Student: What is the target?

Tutor: A bacterial glutathione S-transferase-like protein, possibly just one domain of it. The site covers a helix near the start of the chain and residues near the far end.

Student: Here is the target sequence: MSKQRLYHLCARDAWRAAASQGRYEGSALDRSDGFIHCSTLEQVEATANRFFAGRTDLVLLTINPARIDGDLRWEAAASRDGELFPHVYGVLPLEAVLSAETWQPDRDGLFRLSVTDDTPL

The starting antibody Fv, with heavy (HC) and light (LC) chains each numbered sequentially, is: VH: EVKLEESGGGLVQPGGSMKLSCVASGFTSNDYLTNWVRQSPEKGLEWVAEIIITLNSYVTYYAESVKGRFTISSDKSKRSVYLQMNNLRAEDTGIYFCSLFVLGGVYWGQGTLVTVSS VL: QAVVTQESALTTSPGETVTLTCRSSTGAVTDDNYPNWVQEKPDHLFTGLIGGTDYRNPGVPARFSGSLIGDKAALTITGAQTDDEAIYFCALFYGDGLVFGGGTKLTVL

Predicted complex (target, then binder):
């Protein structure tokens, strides 16, 4: 079913490893928590700035949720005032990744989205 | 069986240009990464450039010593990766290898010699 | 810039177990560095052995294994053979590139 795009933030090293292996199992934090932390378009900028400020090795993955063959759940995060976030349980197949782009912070160390495609899939 | 074949090396004068090719076969994954690595007696093995290839995208990185002079690119339909080298210097002399990472494994070609000399 | 350090030379005998190590100047080596091992024989013949810490390439003999030991990556040859005499390189990924060690010359006597 056509849905909104999901977004995931990972280190360049994690994306390199995923391409080398042909699958993405998440960051160390994702693996420890048991799911891959994702965001909606409306959530991703705040997530980048809260957890990744100043990072110069960040890669933004744009994900088609229809191609996730694992379990996608919308779960509350206590640290985010109970807001629901998309969590992918299991491995993220790389064919679900619509794009992978280096995302650099500005001079203040902050991430800002400049152009996005929110057209339904 | 995964196989890599480099080509395009030779003798070139300083300031010249050269394009290297790496053709890969023996795998079906759409996700892999290729590095160009060069070997010289003075510096041993030295990483040059990287292209991370997935079904819908690619990401490239360069060593500082070649940034602005070298460009890595690909033709996914031919399983080929290229290294365009411009404004060549004597210190770029070496044997250039492509190194492929795919499905967990790491593979190397036989290398192609690049000599930059007046 | 990060420096990757390996033993310059090691000597072993046929049938013995030998371990080559790979150290990072930036701290402990982890899976995130995707430690990988390649064997060089004359003349500049490189054969990939281990990808991503412990993944043995298809066709590589089972006597070769990769691991993390303490704060280093390691290549262990269990039951070394005379044709294992070669130079062994490790390489570590860092955020903006791949860094090779200087190589370990393994002699099997």
């Amino acid at each position: 079913m056509s849905k909104q795009r999901l977004y995931h933030l990972c280190a360049r090293d994690a994306w390199r490893a995923a391409a080398s292996q042909g699958r993405y199992e998440g960051s160390a934090l994702d693996r420890s928590d048991g799911f891959i932390h994702c965001s909606t378009l409306e959530q991703v900028e705040a997530t980048a700035n809260r957890f990744f400020a100043g990072r110069t090795d960040l890669v933004l993955l744009t994900i088609n949720p229809a191609r996730i063959d694992g379990d996608l759940r919308w779960e509350a995060a206590a640290s985010r005032d109970g807001e629901l976030f998309p969590h992918v349980y299991g491995v993220l197949p790389l064919e679900a990744v619509l794009s992978a782009e280096t995302w650099q912070p500005d001079r203040d160390g902050l991430f800002r989205l400049s152009v996005t495609d929110d057209t339904p899939l | 069986e995964v196989k890599l074949e480099e080509s395009g090396g030779g003798l070139v004068q300083p300031g010249g240009s050269m394009k290297l090719s790496c053709v890969a076969s023996g795998f079906t994954s759409n996700d892999y990464l290729t590095n160009w690595v060069r070997q010289s007696p003075e510096k041993g093995l030295e990483w040059v450039a990287e292209i991370i290839i997935t079904l819908n995208s690619y990401v490239t990185y360069y060593a500082e010593s070649v940034k602005g002079r070298f460009t890595i690119s690909s033709d996914k339909s031919k399983r080929s990766v290229y290294l365009q080298m411009n404004n060549l210097r004597a210190e770029d002399t070496g044997i250039y290898f492509c190194s492929l990472f795919v499905l967990g494994g790491v593979y190397w070609g036989q290398g192609t010699l690049v000599t930059v000399s007046s | 810039q990060a420096v990757v350090t390996q033993e310059s030379a090691l000597t072993t005998s046929p049938g013995e177990t030998v371990t080559l190590t790979c150290r990072s100047s930036t701290g402990a080596v982890t899976d995130d560095n995707y430690p990988n091992w390649v064997q060089e024989k004359p003349d500049h013949l490189f054969t990939g052995l281990i990808g991503g810490t412990d993944y043995r390439n298809p066709g590589v003999p089972a006597r070769f294994s990769g691991s993390l030991i303490g704060d280093k990556a390691a290549l262990t040859i269990t039951g070394a053979q005379t044709d294992d005499e070669a130079i062994y390189f490790c390489a570590l990924f860092y955020g903006d590139g791949l860094v090779f060690g200087g190589g370990t010359k393994l002699t099997v006597l």

Tutor: The helix presents target R12, D13, W15, R16, A19 and S20, with L94, E95 and A100 nearby. All structures and changes in binding here are predictions, not measurements.

Student: How does the first trial, HC L33I with T54K, fare?

Tutor: It ranks far lower than the start. In CDR-H1, L33 rests against target R16 and S20, while T54 in CDR-H2 touches W15. The variant has no reliable pose, so neither swap can be singled out.

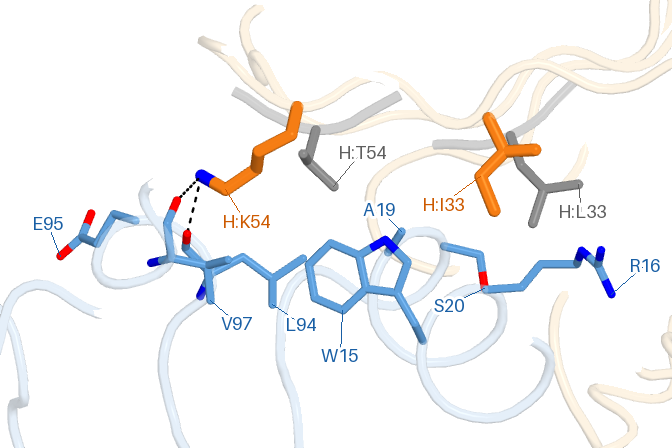
HC L33I and T54K near target W15, R16 and S20, with old side chains gray, new ones orange and target residues blue. These views use one predicted model apiece and draw its polar contacts as dashes; a bond that most other predictions lack is treated as absent in the text.

Student: What about HC D31F, L33V and L103I?

Tutor: Far lower as well, with no dependable pose. Originally, D31 meets target A19 and L94, and L103 in CDR-H3 shares a backbone hydrogen bond with S20. Both trials put a beta-branched residue at HC 33, which may fit poorly, but other swaps cloud that inference.

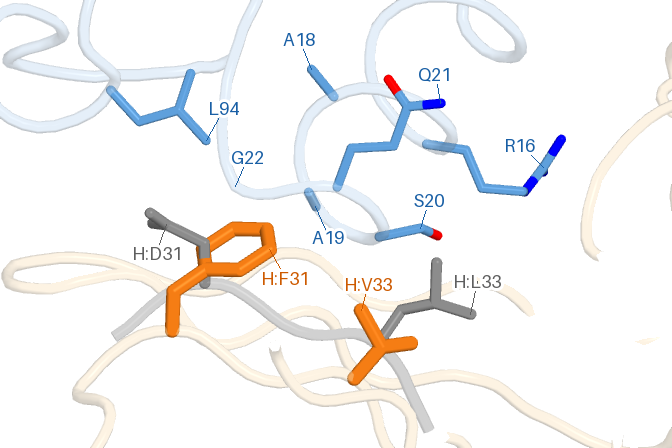
HC D31F and L33V, laid onto the earlier pose, near target R16, A19, S20 and L94.

Student: And HC D31N and L33W with LC Y34N?

Tutor: This too ranks far lower, and its placement is uncertain. Tryptophan may crowd the helix, while asparagine removes the CDR-L1 ring lying against target A17, S20 and Q21.

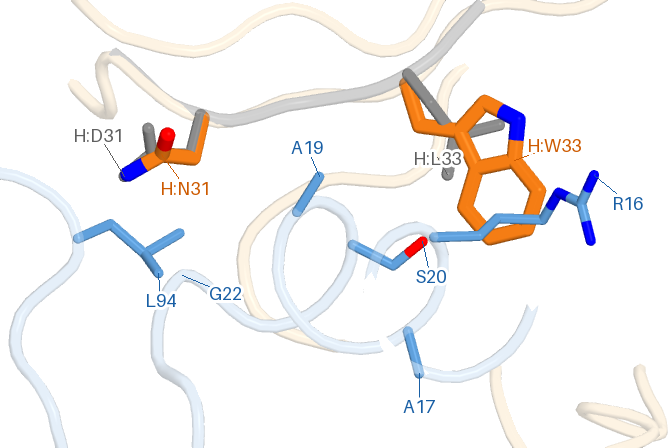
HC D31N and L33W, laid onto the earlier pose, near target R16, A19, S20 and L94.

Student: What does LC G95S do?

Tutor: It ranks higher and becomes the running best. The CDR-L3 glycine hydrogen-bonds through its backbone to target R12 and D13. Serine keeps the R12 bond, loses the other and reaches D57, so a small polar side chain seems to suit this spot.

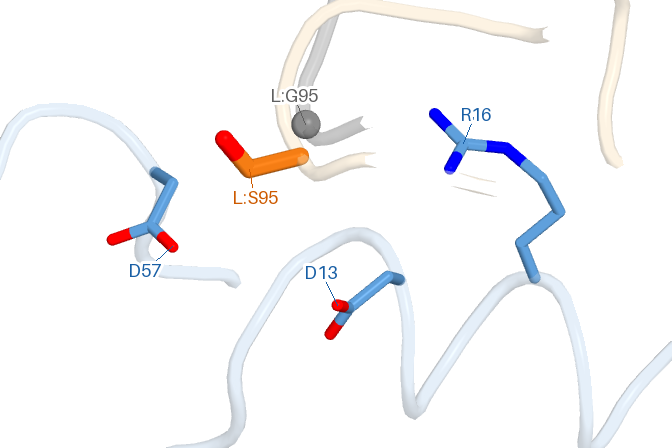
LC G95S near target D13, R16 and D57.

Student: Building on that, HC N56R?

Tutor: The design ranks lower. N56 in CDR-H2 hydrogen-bonds to the backbone of target V97 and touches L98. Arginine keeps the L98 contact but gives up the bond and sits near target R67, where the like charges probably repel.

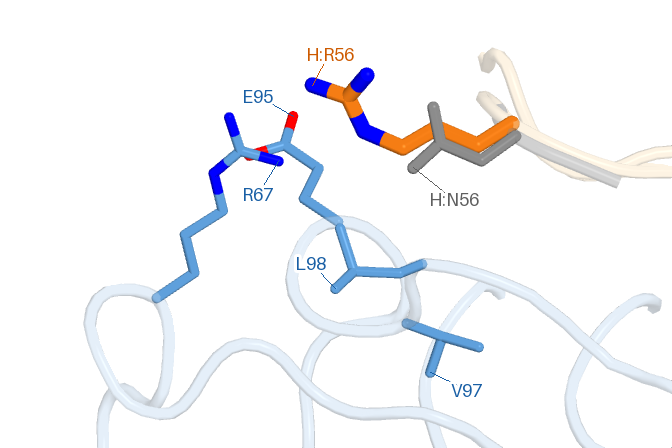
HC N56R near target R67, V97 and L98.

Student: How about HC N30R with G104N?

Tutor: The pair ranks far lower. N30 in CDR-H1 has no stable contact, whereas arginine forms a salt bridge with target E95. N104 keeps glycine's backbone bond to S20 and adds contact with Q21. These gains don't explain the drop, though replacing glycine could strain CDR-H3.

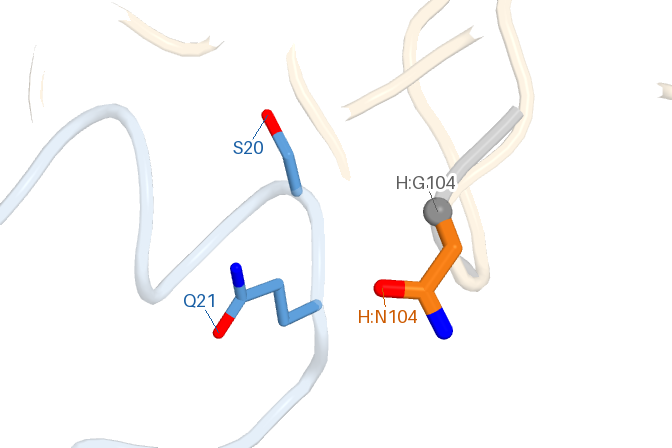
HC G104N near target S20 and Q21.

Student: HC I52V and T54V with LC P35I?

Tutor: Far lower, and no trustworthy pose emerges. I52 lies against target W15 and R16, and T54 against W15. P35 makes no lasting contact but may shape CDR-L1. Weaker packing or an altered loop could each be responsible.

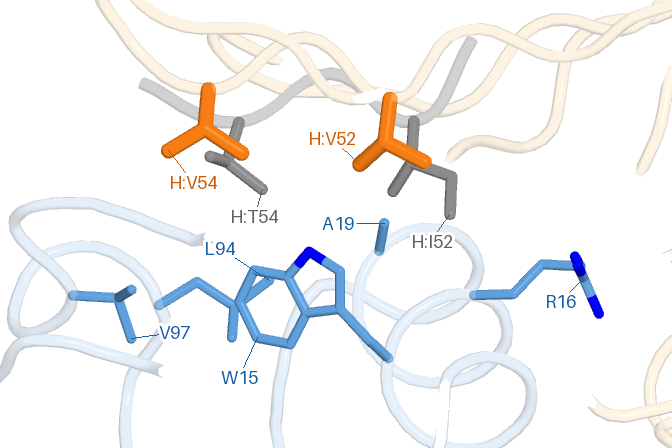
HC I52V and T54V, laid onto the earlier pose, near target W15, R16 and A19.

Student: What happens with LC S95R?

Tutor: It ranks far lower, so serine stays. Arginine retains the backbone bond to target R12 and gains a salt bridge with D57, but it also approaches R55. Repulsion or bulk probably outweighs the new pairing.

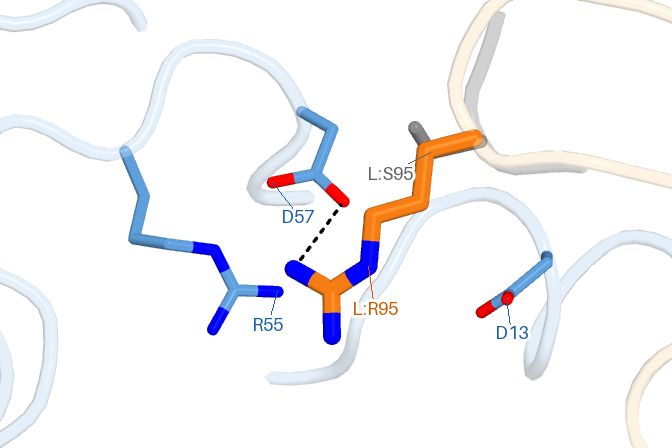
LC S95R near target D13, R55 and D57.

Student: And HC D31S, T54V and L103N?

Tutor: Together they rank higher, and all enter the running best. D31 by now touches only target L94; serine meets A19 instead. V54 extends threonine's W15 contact to A19 and L94, a greasy patch that plausibly prefers a methyl to a hydroxyl. N103 keeps the backbone bond to S20.

Elsewhere, HC Y32 gains a backbone bond with target A19, HC L55 reaches E95, and LC Y34 hydrogen-bonds to S20. HC N56 lets go of V97 and L98, and LC D32 loses a salt bridge with R31. No single swap earns the credit, but V54 is evidently compatible with a good pose.

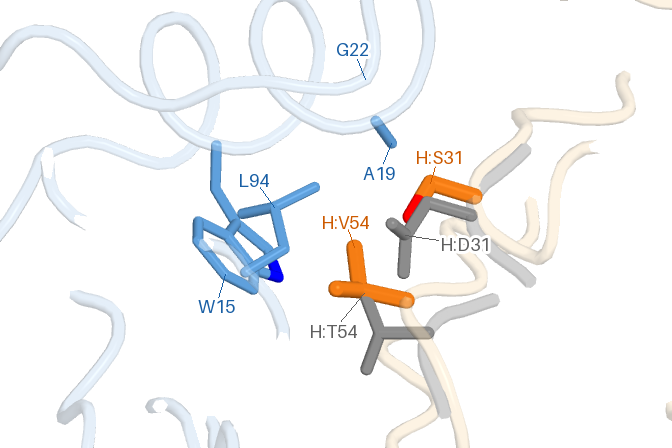
HC T54V and D31S near target W15, A19 and L94.

Student: How does HC G104D with LC F93I compare?

Tutor: It ranks lower. Aspartate loses glycine's backbone bond to target S20, and in CDR-L3, isoleucine touches S20 where phenylalanine lay against R16. The pose moves, also separating HC Y32 from A19 and HC L33 from R16. Either swap could have loosened the hold on the helix.

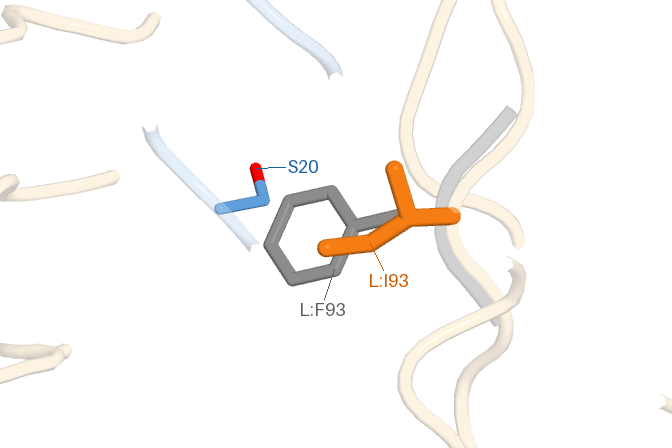
LC F93I near target S20, with the old binder laid onto the new pose.

Student: What of HC E50W and N103T with LC D32Q?

Tutor: They rank far lower, without a credible pose. E50 in CDR-H2 forms a salt bridge with target R16, which tryptophan cannot do. That is my main suspect, since N103 bonds to S20 through its backbone and D32 only grazes D13.

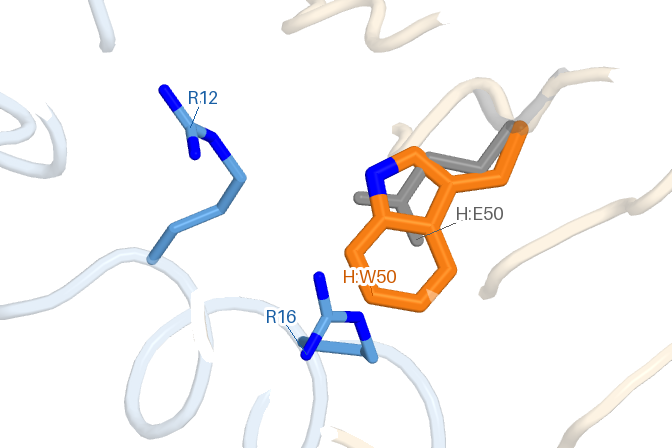
HC E50W, laid onto the earlier pose, near target R12 and R16.

Student: HC V59Q?

Tutor: It ranks about level, so valine stays. Glutamine keeps valine's contact with target A100 and adds hydrogen bonds to W15 and the A100 backbone. However, HC I52 leaves W15, and HC S57 loses packing against S99 and A100, so the gains and losses may cancel.

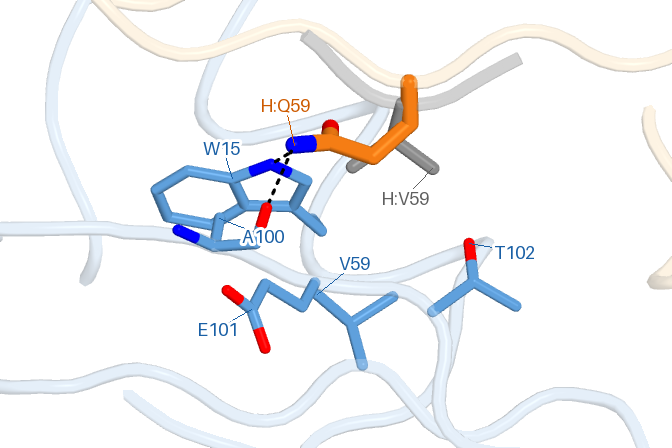
HC V59Q near target W15, A100 and T102.

Student: What about HC E50N alone?

Tutor: That ranks far lower, with no reliable pose. Asparagine is shorter and neutral, so it cannot make the salt bridge with target R16. This isolates the importance of E50, and since tryptophan lacks the charge too, that pairing is probably an anchor.

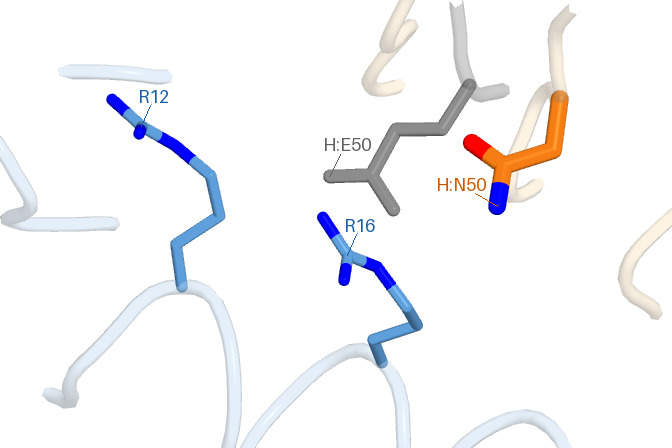
HC E50N near target R12 and R16.

Student: And HC N30R with LC Y94H?

Tutor: This ranks higher, and both swaps join the running best. R30 merely brushes target E95, where asparagine had no stable contact, and H94 in CDR-L3 keeps tyrosine's backbone bond to R16. HC L55 gains L94, while HC S57 leaves A100 and LC Y34 loses its S20 hydrogen bond. The contacts don't clearly explain the gain. Still, R30 is tolerated here, which points to G104N in the earlier drop.

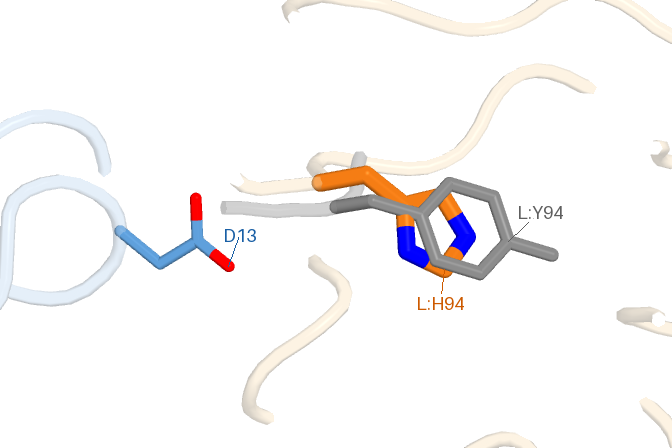
LC Y94H near target D13.

Student: How does HC F101L do?

Tutor: Its rank is essentially unchanged, and phenylalanine stays. Either side chain rests against target S20, suggesting this CDR-H3 position needs no aromatic ring.

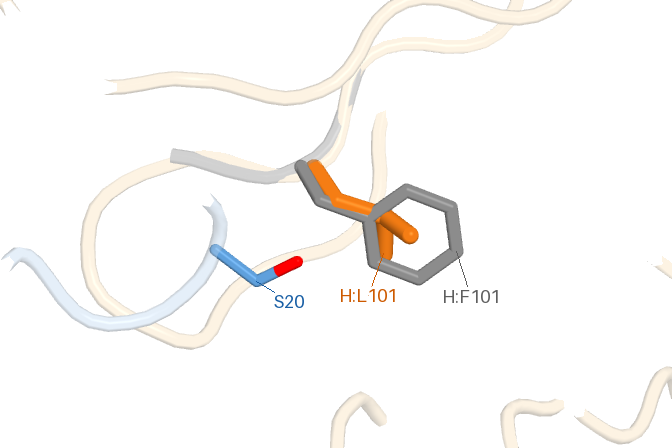
HC F101L near target S20.

Student: Which design is best overall?

Tutor: The one carrying HC N30R, D31S, T54V and L103N with LC Y94H and G95S. It ranks far higher than the start, with a confidently predicted interface.

Its sequence is: VH: EVKLEESGGGLVQPGGSMKLSCVASGFTSRSYLTNWVRQSPEKGLEWVAEIIIVLNSYVTYYAESVKGRFTISSDKSKRSVYLQMNNLRAEDTGIYFCSLFVNGGVYWGQGTLVTVSS VL: QAVVTQESALTTSPGETVTLTCRSSTGAVTDDNYPNWVQEKPDHLFTGLIGGTDYRNPGVPARFSGSLIGDKAALTITGAQTDDEAIYFCALFHSDGLVFGGGTKLTVL

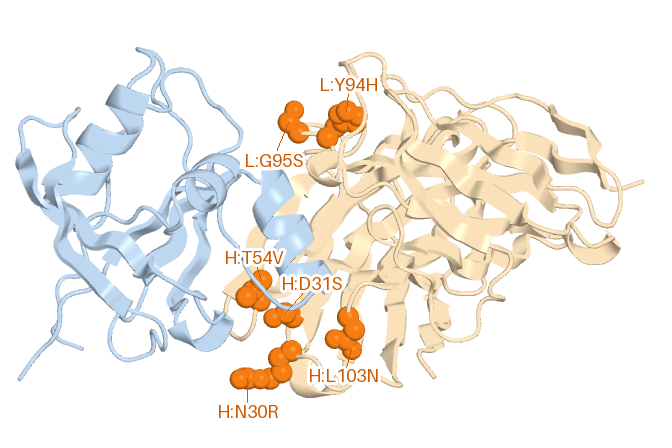
The final complex, with the target pale blue, the binder pale orange and side chains that differ from the start as orange spheres.

Student: So what does this target want?

Tutor: The predictions favor a close hold on the helix. Target R16 wants the acidic HC E50, flanked by hydrophobic HC L33, HC I52 and LC F93. The W15, A19 and L94 patch suits a compact nonpolar residue like HC V54. Backbone hydrogen bonds tie HC Y32 to A19, HC N103 and G104 to S20, and LC H94 and S95 to R16 and R12, with HC framework Y61 also holding R12. LC 95 does best small and polar, while HC 101 accepts phenylalanine or leucine.

They disfavor losing the charge at HC 50, or placing arginine at HC 56 or LC 95, near the target's own arginines. Replacing HC L33 or G104 also looks risky, though those swaps only appear in combination.